Side-chain changes in a minibinder against a bacterial response regulator

The starting design was a 63-residue minibinder that laid two helices across a mostly helical face of its target, a response regulator transcription factor from Alphaproteobacteria, or possibly one domain of that protein.

Target sequence: MSVEQKTRVLVIDDDPLILELVSTLLGTLECTVVGSALNGAEGLVLFTEERPDLVLLDFMMPGLSGLETLKKMLEIEPKATVVMLTAVENSAVSDDCILAGAQDFIRKDLPPNDLARRLSDLVNKIRIA

Starting design: SEKLREYEEFKIEIANLIERAAKIYNKMAERGAPKKRLEKTAKKIIEQVDYLLKYLEEMEKEL

Backbone model:
């Protein structure tokens, strides 16, 4: 309940550089990265084990796609907060994810200060809720 | 000294990022990634490190 209770975040992206950059950037915020995964299947395992407050989920992944992973997560936990990470700005893609239950989208190609601001807003919204 | 502890820990986190990112970069180079892709990756790493070092400077001012 207090400020000592940090938002627990899971990051899923097939690009290992993105995982390192986003996880370290999250270190500047009031959150804890409880896990990271390079694919949807590993992400689902960590999701069930860690029960994170927030999932940052890459849309474009080989194998189990981001959309498929999102749907499976919401089958497991309908109240899960999942935000999509995307390099793609396409209304059809965003509509499919919103219909499936994604909370929001964040462009992962934003400059670090802009990305940090977007992540900070998201983390703070979850802490208040 | 809680602020000093957090500052020292974050310095370690930045060093860890640099080490892991350098390993990713070196692996890309070993696998023959195009020169332009390597340059884009290096630029992205440098931009993030620059941001984090500025964040660290702000923490230092509060010590």
């Amino acid at each position: 309940m207090s400020v000592e209770q940090k938002t627990r975040v899971l990051v899923i992206d097939d690009d290992p550089l993105i995982l390192e950059l986003v996880s370290t950037l999250l270190g500047t915020l009031e959150c804890t990265v409880v896990g990271s995964a390079l694919n949807g299947a590993e992400g689902l395992v960590l999701f069930t084990e860690e029960r994170p407050d927030l999932v940052l989920l890459d849309f474009m992944m080989p194998g189990l796609s981001g959309l498929e992973t999102l749907k499976k997560m919401l089958e497991i936990e309908p109240k899960a907060t999942v935000v999509m990470l995307t390099a793609v700005e396409n209304s059809a893609v965003s509509d499919d994810c919103i219909l499936a239950g994604a909370q929001d989208f964040i462009r992962k190609d934003l400059p670090p200060n802009d990305l940090a601001r977007r992540l900070s807003d998201l983390v703070n919204k979850i802490r208040i809720a | 000294s809680e602020k000093l502890r957090e500052y020292e820990e974050f310095k370690i986190e930045i060093a860890n990022l640099i080490e892991r990112a350098a390993k990713i970069y070196n692996k890309m180079a070993e696998r023959g990634a195009p020169k332009k892709r390597l340059e884009k990756t290096a630029k992205k790493i440098i931009e993030q490190v620059d941001y984090l070092l500025k964040y660290l400077e702000e923490m230092e001012k509060e010590l």

From the binder's first helix, Phe10 rested on target Thr28, Leu17 on Glu20 and Thr24, and Ile24 on Pro16 and Leu17, while Arg20 formed a salt bridge with Glu20. From the second, Lys44 and Gln48 met target Leu21, Ile45 met Leu17, Glu47 met Pro112 and Leu52 met Thr24. Binder Tyr51 lay against Leu25, Pro112, Asn113 and Ala116, and Tyr55 against Thr28.

All structures and binding effects here were computed, not measured. Each mutant was built on and compared with the working design, the best one so far. Mutated positions always belong to the binder.

In simulations, changing methionine 28 to arginine made predicted binding far more favorable. The methionine, on the first helix, had no steady target contact, whereas the arginine formed a salt bridge with Asp15 in a target loop. A long, positive side chain probably suited this exposed acid, and the mutant became the working design.

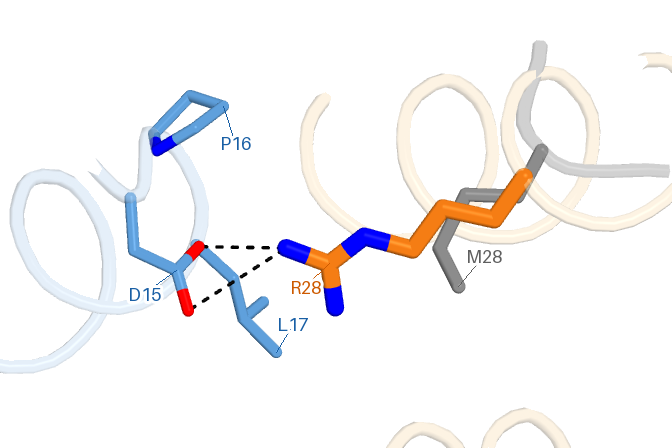
Methionine 28 to arginine near target Asp15, Pro16 and Leu17, with the old side chain gray, the new one orange and target residues blue. Each close-up shows one of several predicted models, with close polar atoms joined by dashes; the text counts only contacts that most of the models share.

With tyrosine 55 changed to leucine, the predicted complex was much looser. The tyrosine had packed on target Thr28 and hydrogen-bonded to its backbone. Leucine lacks both ring and hydroxyl, which may have mattered, but the mutant could not be placed reliably on the target. Tyr55 stayed.

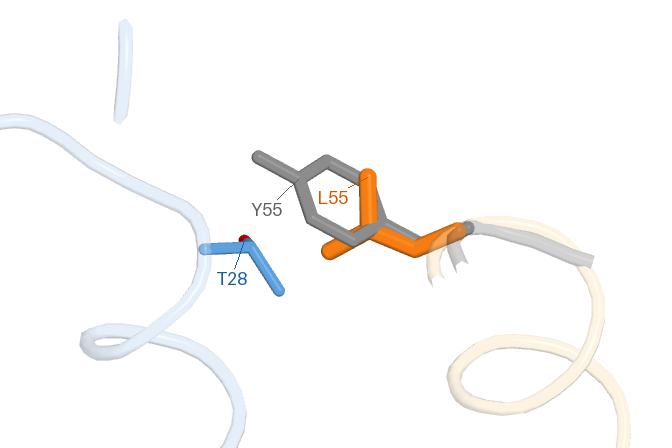
Tyrosine 55 to leucine, overlaid on the earlier pose, beside target Thr28.

Changing isoleucine 24 to tryptophan was predicted to hurt binding badly. Both side chains touched target Pro16 and Leu17, and binder Arg28 even gained contact with that leucine. The contacts did not explain the loss, though the large ring may have fitted poorly. The mutation was dropped.

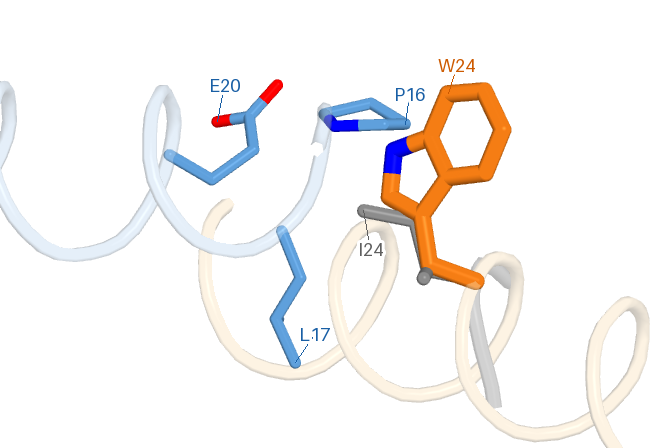
Isoleucine 24 to tryptophan near target Pro16, Leu17 and Glu20.

The next mutant combined glutamate 13 to leucine, leucine 17 to phenylalanine and lysine 44 to isoleucine, and it was predicted to bind more favorably. Leu13 reached target Thr24 and Gly27, where the glutamate had made no lasting contact. Phe17 kept Glu20 and Thr24 and added Leu21. Ile44 gave up a hydrogen bond the lysine had been making to the backbone of target Lys108, but covered Leu17 as well as Leu21. Binder Gln48 also picked up Leu25. Broader nonpolar packing plausibly helped, though no single mutation could be credited. All three entered the working design.

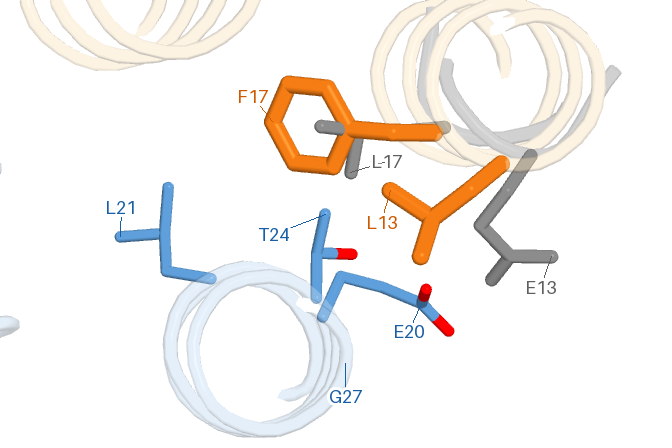
Leucine 17 to phenylalanine and glutamate 13 to leucine, with target Glu20, Leu21, Thr24 and Gly27.

The complex bearing glutamine 48 to leucine was predicted to be about as tight as that of the working design. Leucine gave up a hydrogen bond to the backbone of target Leu21 and added packing on Thr24 and Pro112, while binder Phe17 and Ile44 lost touch with Leu21. Gains and losses may have canceled, and Gln48 remained.

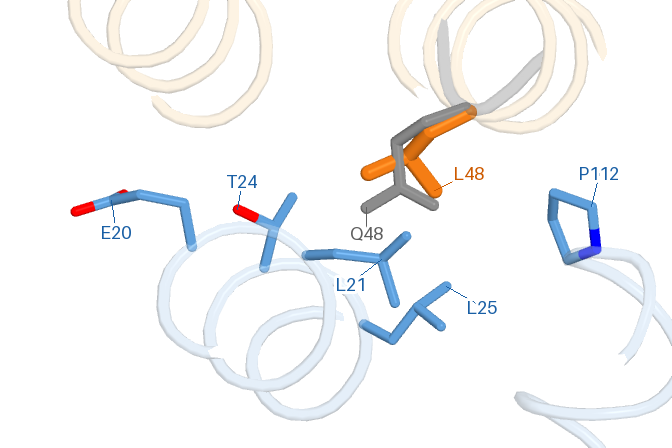
Glutamine 48 to leucine among target Glu20, Leu21, Thr24, Leu25 and Pro112.

Glutamine 48 to tryptophan seemed to hurt modeled binding. The ring kept target Leu21 and Leu25 and reached Pro112 and Leu115, but the hydrogen bond went, and binder Tyr51 lost Ala116. Its bulk may have disturbed the neighboring tyrosine, and it was not adopted.

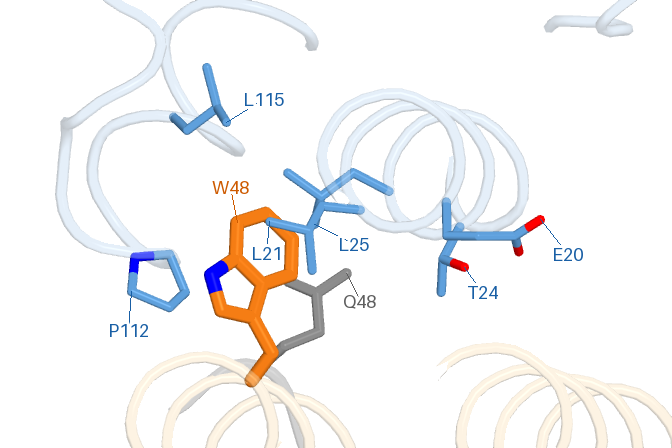
Glutamine 48 to tryptophan, with target Leu21, Leu25, Pro112 and Leu115 among the residues shown.

A mutant carrying phenylalanine 17 to threonine, isoleucine 24 to valine and tyrosine 51 to isoleucine was predicted to bind far less favorably and was set aside. All three side chains shrank, across both helices, which probably cost packing. Their new positions on the target were too uncertain to read, and the loss could not be divided among them.

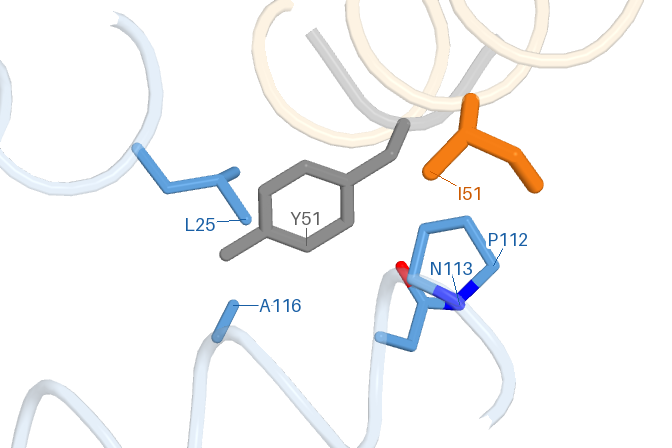
Tyrosine 51 to isoleucine near target Leu25, Pro112, Asn113 and Ala116.

With tyrosine 51 changed to histidine, the predicted complex was looser. Histidine held target Pro112 and Asn113 but lost Leu25 and Ala116. The smaller, more polar ring apparently could not span the whole patch, so the tyrosine stayed.

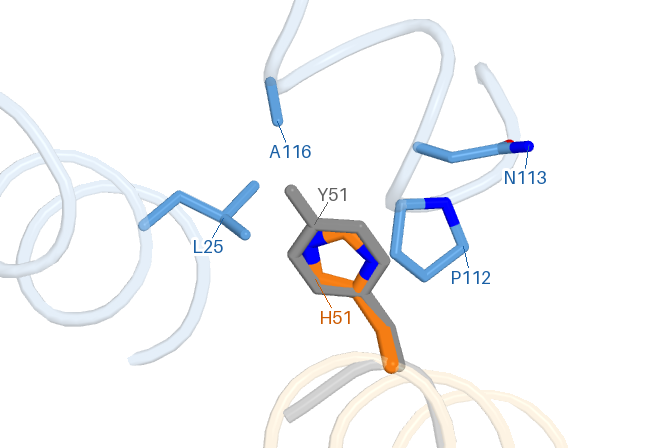
Tyrosine 51 to histidine beside target Leu25, Pro112, Asn113 and Ala116.

Glutamine 48 to glycine appeared neutral for predicted binding. Glycine only grazed target Leu21 and Pro112, and binder Ile44 lost Leu21. That removing the side chain cost so little suggested its hydrogen bond and packing contributed little overall. The working design was unchanged.

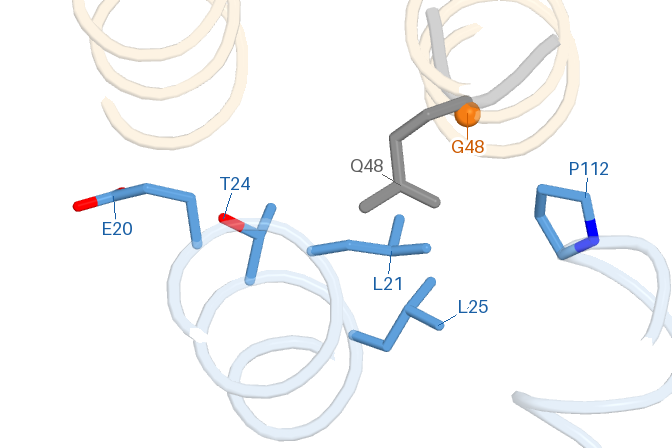
Glutamine 48 to glycine near target Leu21, Leu25 and Pro112.

From simulations, the isoleucine 24 to valine mutant was expected to bind about as favorably as the working design. Valine, one carbon smaller, lost a contact that isoleucine had by then gained with target Glu20, but kept Pro16 and Leu17. Either compact, branched side chain seemed adequate for that nonpolar pair, and Ile24 was retained.

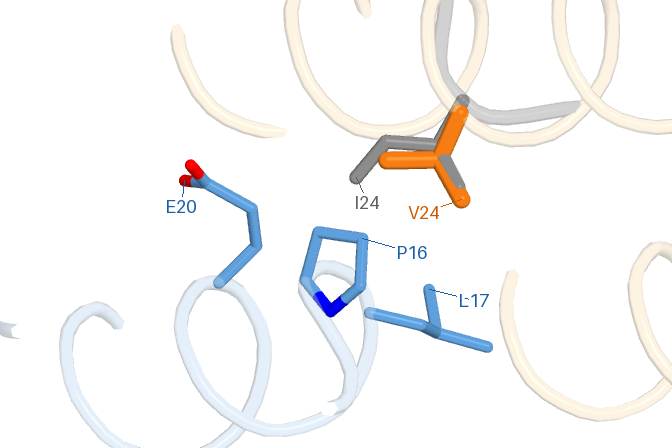
Isoleucine 24 to valine beside target Pro16, Leu17 and Glu20.

Combining isoleucine 24 to valine, glutamate 47 to aspartate and leucine 52 to methionine gave a looser predicted complex. Val24 behaved as before, Asp47 still touched target Pro112 and Met52 still touched Thr24, but binder Tyr55 lost both its packing and its hydrogen bond at Thr28. Since valine alone was neutral, the cause probably lay in the second-helix mutations or in the combination. None was kept.

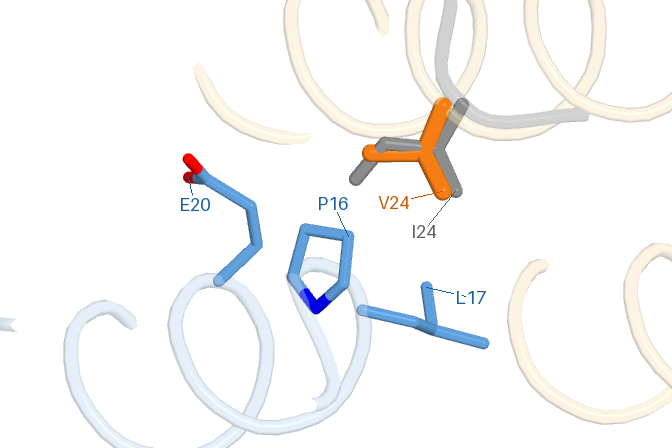
Isoleucine 24 to valine, with target Pro16, Leu17 and Glu20.

Tyrosine 51 to isoleucine, made alone, was predicted to hurt binding severely and was discarded. Like histidine, isoleucine kept target Pro112 and Asn113 while losing Leu25 and Ala116, and binder Tyr55 also lost its hydrogen bond. Nonpolar character was apparently no substitute for the reach of the tyrosine ring. This mutation could have accounted for much of the earlier loss when positions 17, 24 and 51 changed together.

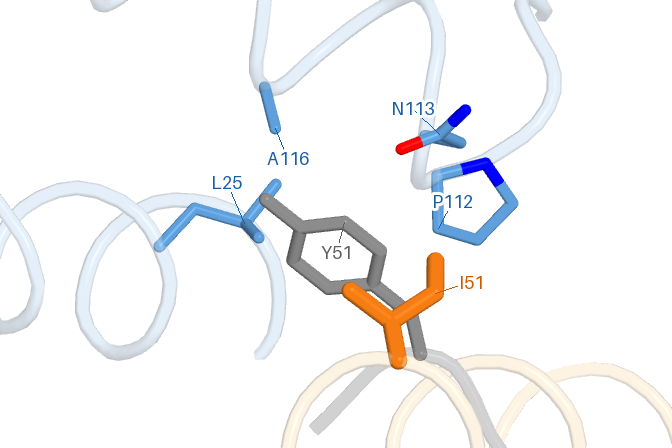
Tyrosine 51 to isoleucine facing target Leu25, Pro112, Asn113 and Ala116.

Computed binding was about the same after changing arginine 20 to asparagine. A hydrogen bond replaced the salt bridge to target Glu20, and binder Arg28 gained contact with Leu17. A neutral polar partner seemed sufficient for this glutamate, but Arg20 stayed.

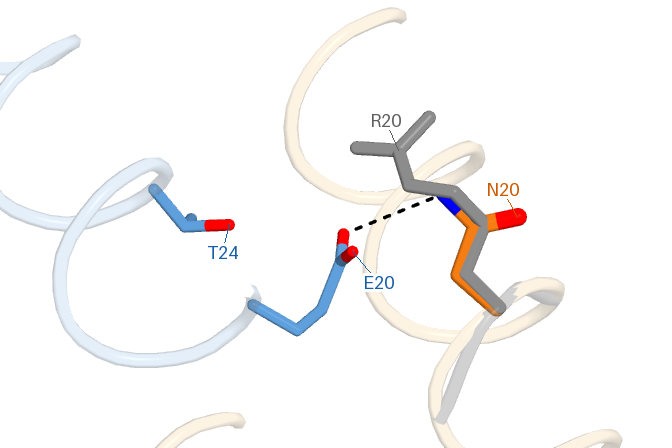
Arginine 20 to asparagine near target Glu20 and Thr24.

The complex bearing phenylalanine 10 to leucine was predicted to be tighter. The phenylalanine, early in the first helix, had packed on target Thr28, whereas the leucine only brushed it, so the contacts offered no explanation for the gain. This mutant became the working design.

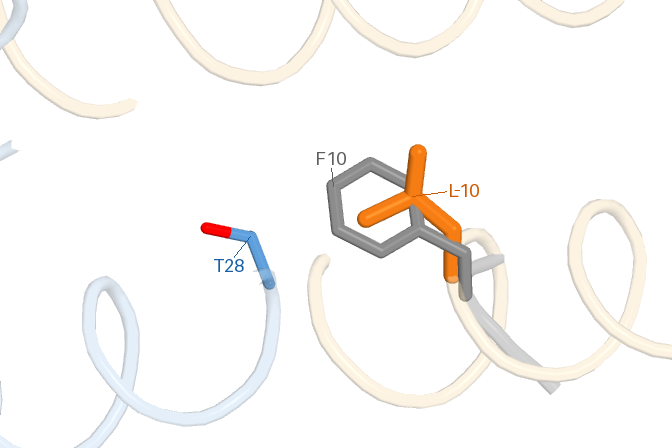
Phenylalanine 10 to leucine beside target Thr28.

Together, phenylalanine 17 to serine, arginine 28 to leucine and glutamine 48 to histidine were predicted to hurt binding greatly. Ser17 hydrogen-bonded to target Glu20 and Thr24 but no longer reached Leu21, which binder Ile44 also lost. Leu28 had no stable contact in place of the Asp15 salt bridge, and His48 packed on Leu21 and Leu25 without glutamine's hydrogen bond. The new polar contacts apparently did not offset these losses, and the set was dropped.

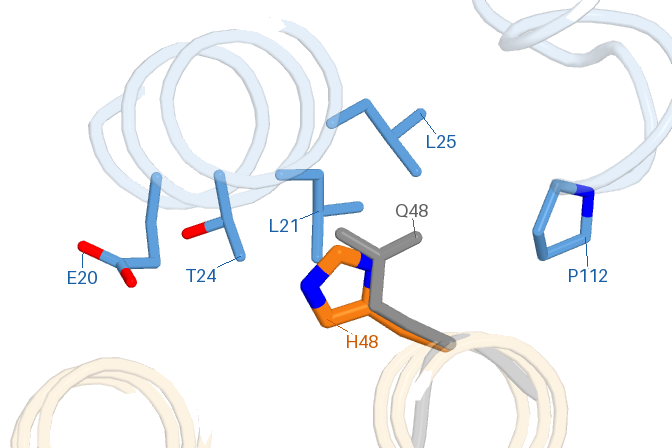
Glutamine 48 to histidine near target Leu21, Thr24, Leu25 and Pro112.

The leucine 13 to lysine mutant was predicted to bind less favorably. Lysine hydrogen-bonded to the backbone of target Gly27 but gave up the packing on Thr24 and Gly27, and binder Ile24 lost Glu20. An exposed hydrogen bond competes with water and was probably worth less than the nonpolar contact. Leu13 stayed.

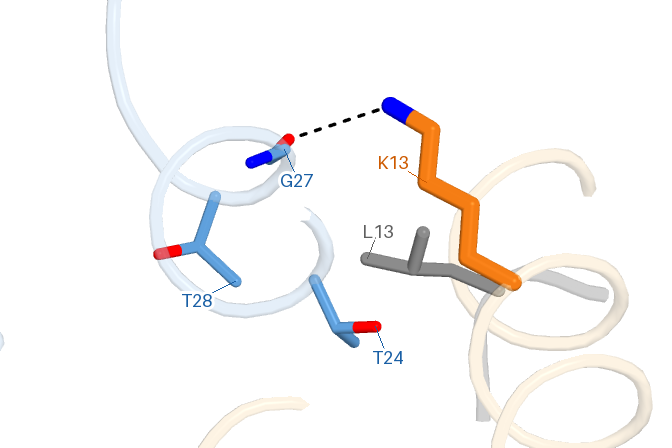
Leucine 13 to lysine near target Thr24, Gly27 and Thr28.

With glutamine 48 changed to methionine, the predicted complex was essentially no tighter or looser. Like leucine, methionine traded the hydrogen bond for packing on target Thr24 and Pro112, while binder Phe17 lost Leu21. Extra contacts here again brought no clear benefit, and Gln48 was kept.

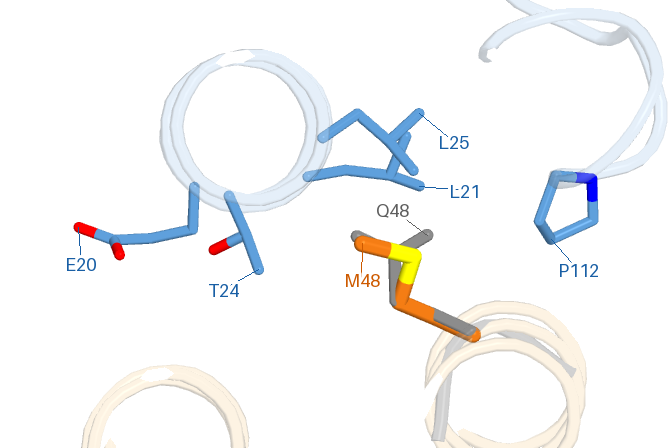
Glutamine 48 to methionine among target Leu21, Thr24, Leu25 and Pro112.

The best design overall carried five mutations, giving Leu10, Leu13, Phe17, Arg28 and Ile44. It had a confidently modeled interface and was predicted to bind far better than the starting design.

Final design: SEKLREYEELKILIANFIERAAKIYNKRAERGAPKKRLEKTAKIIIEQVDYLLKYLEEMEKEL

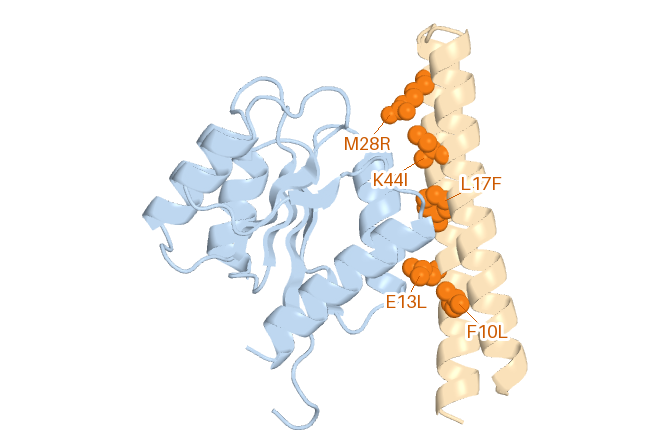
The final complex, with the target pale blue, the binder pale orange and side chains that differ from the start as orange spheres.

For this target, the predictions favored a positive side chain at binder position 28, opposite Asp15, and tyrosines at 51 and 55, the first spanning target Leu25, Pro112, Asn113 and Ala116 and the second resting on Thr28. They favored nonpolar coverage of target Leu17, Leu21, Thr24 and Gly27, supplied as a group by binder Leu13, Phe17 and Ile44, along with a compact branched residue at 24 and leucine over phenylalanine at 10. Position 20 accepted either arginine or asparagine, and position 48 tolerated glutamine, leucine, methionine and even glycine. The changes they disfavored were tryptophan at 24 or 48, smaller replacements for either tyrosine, and trading the packing at 13 for a charged hydrogen-bond donor.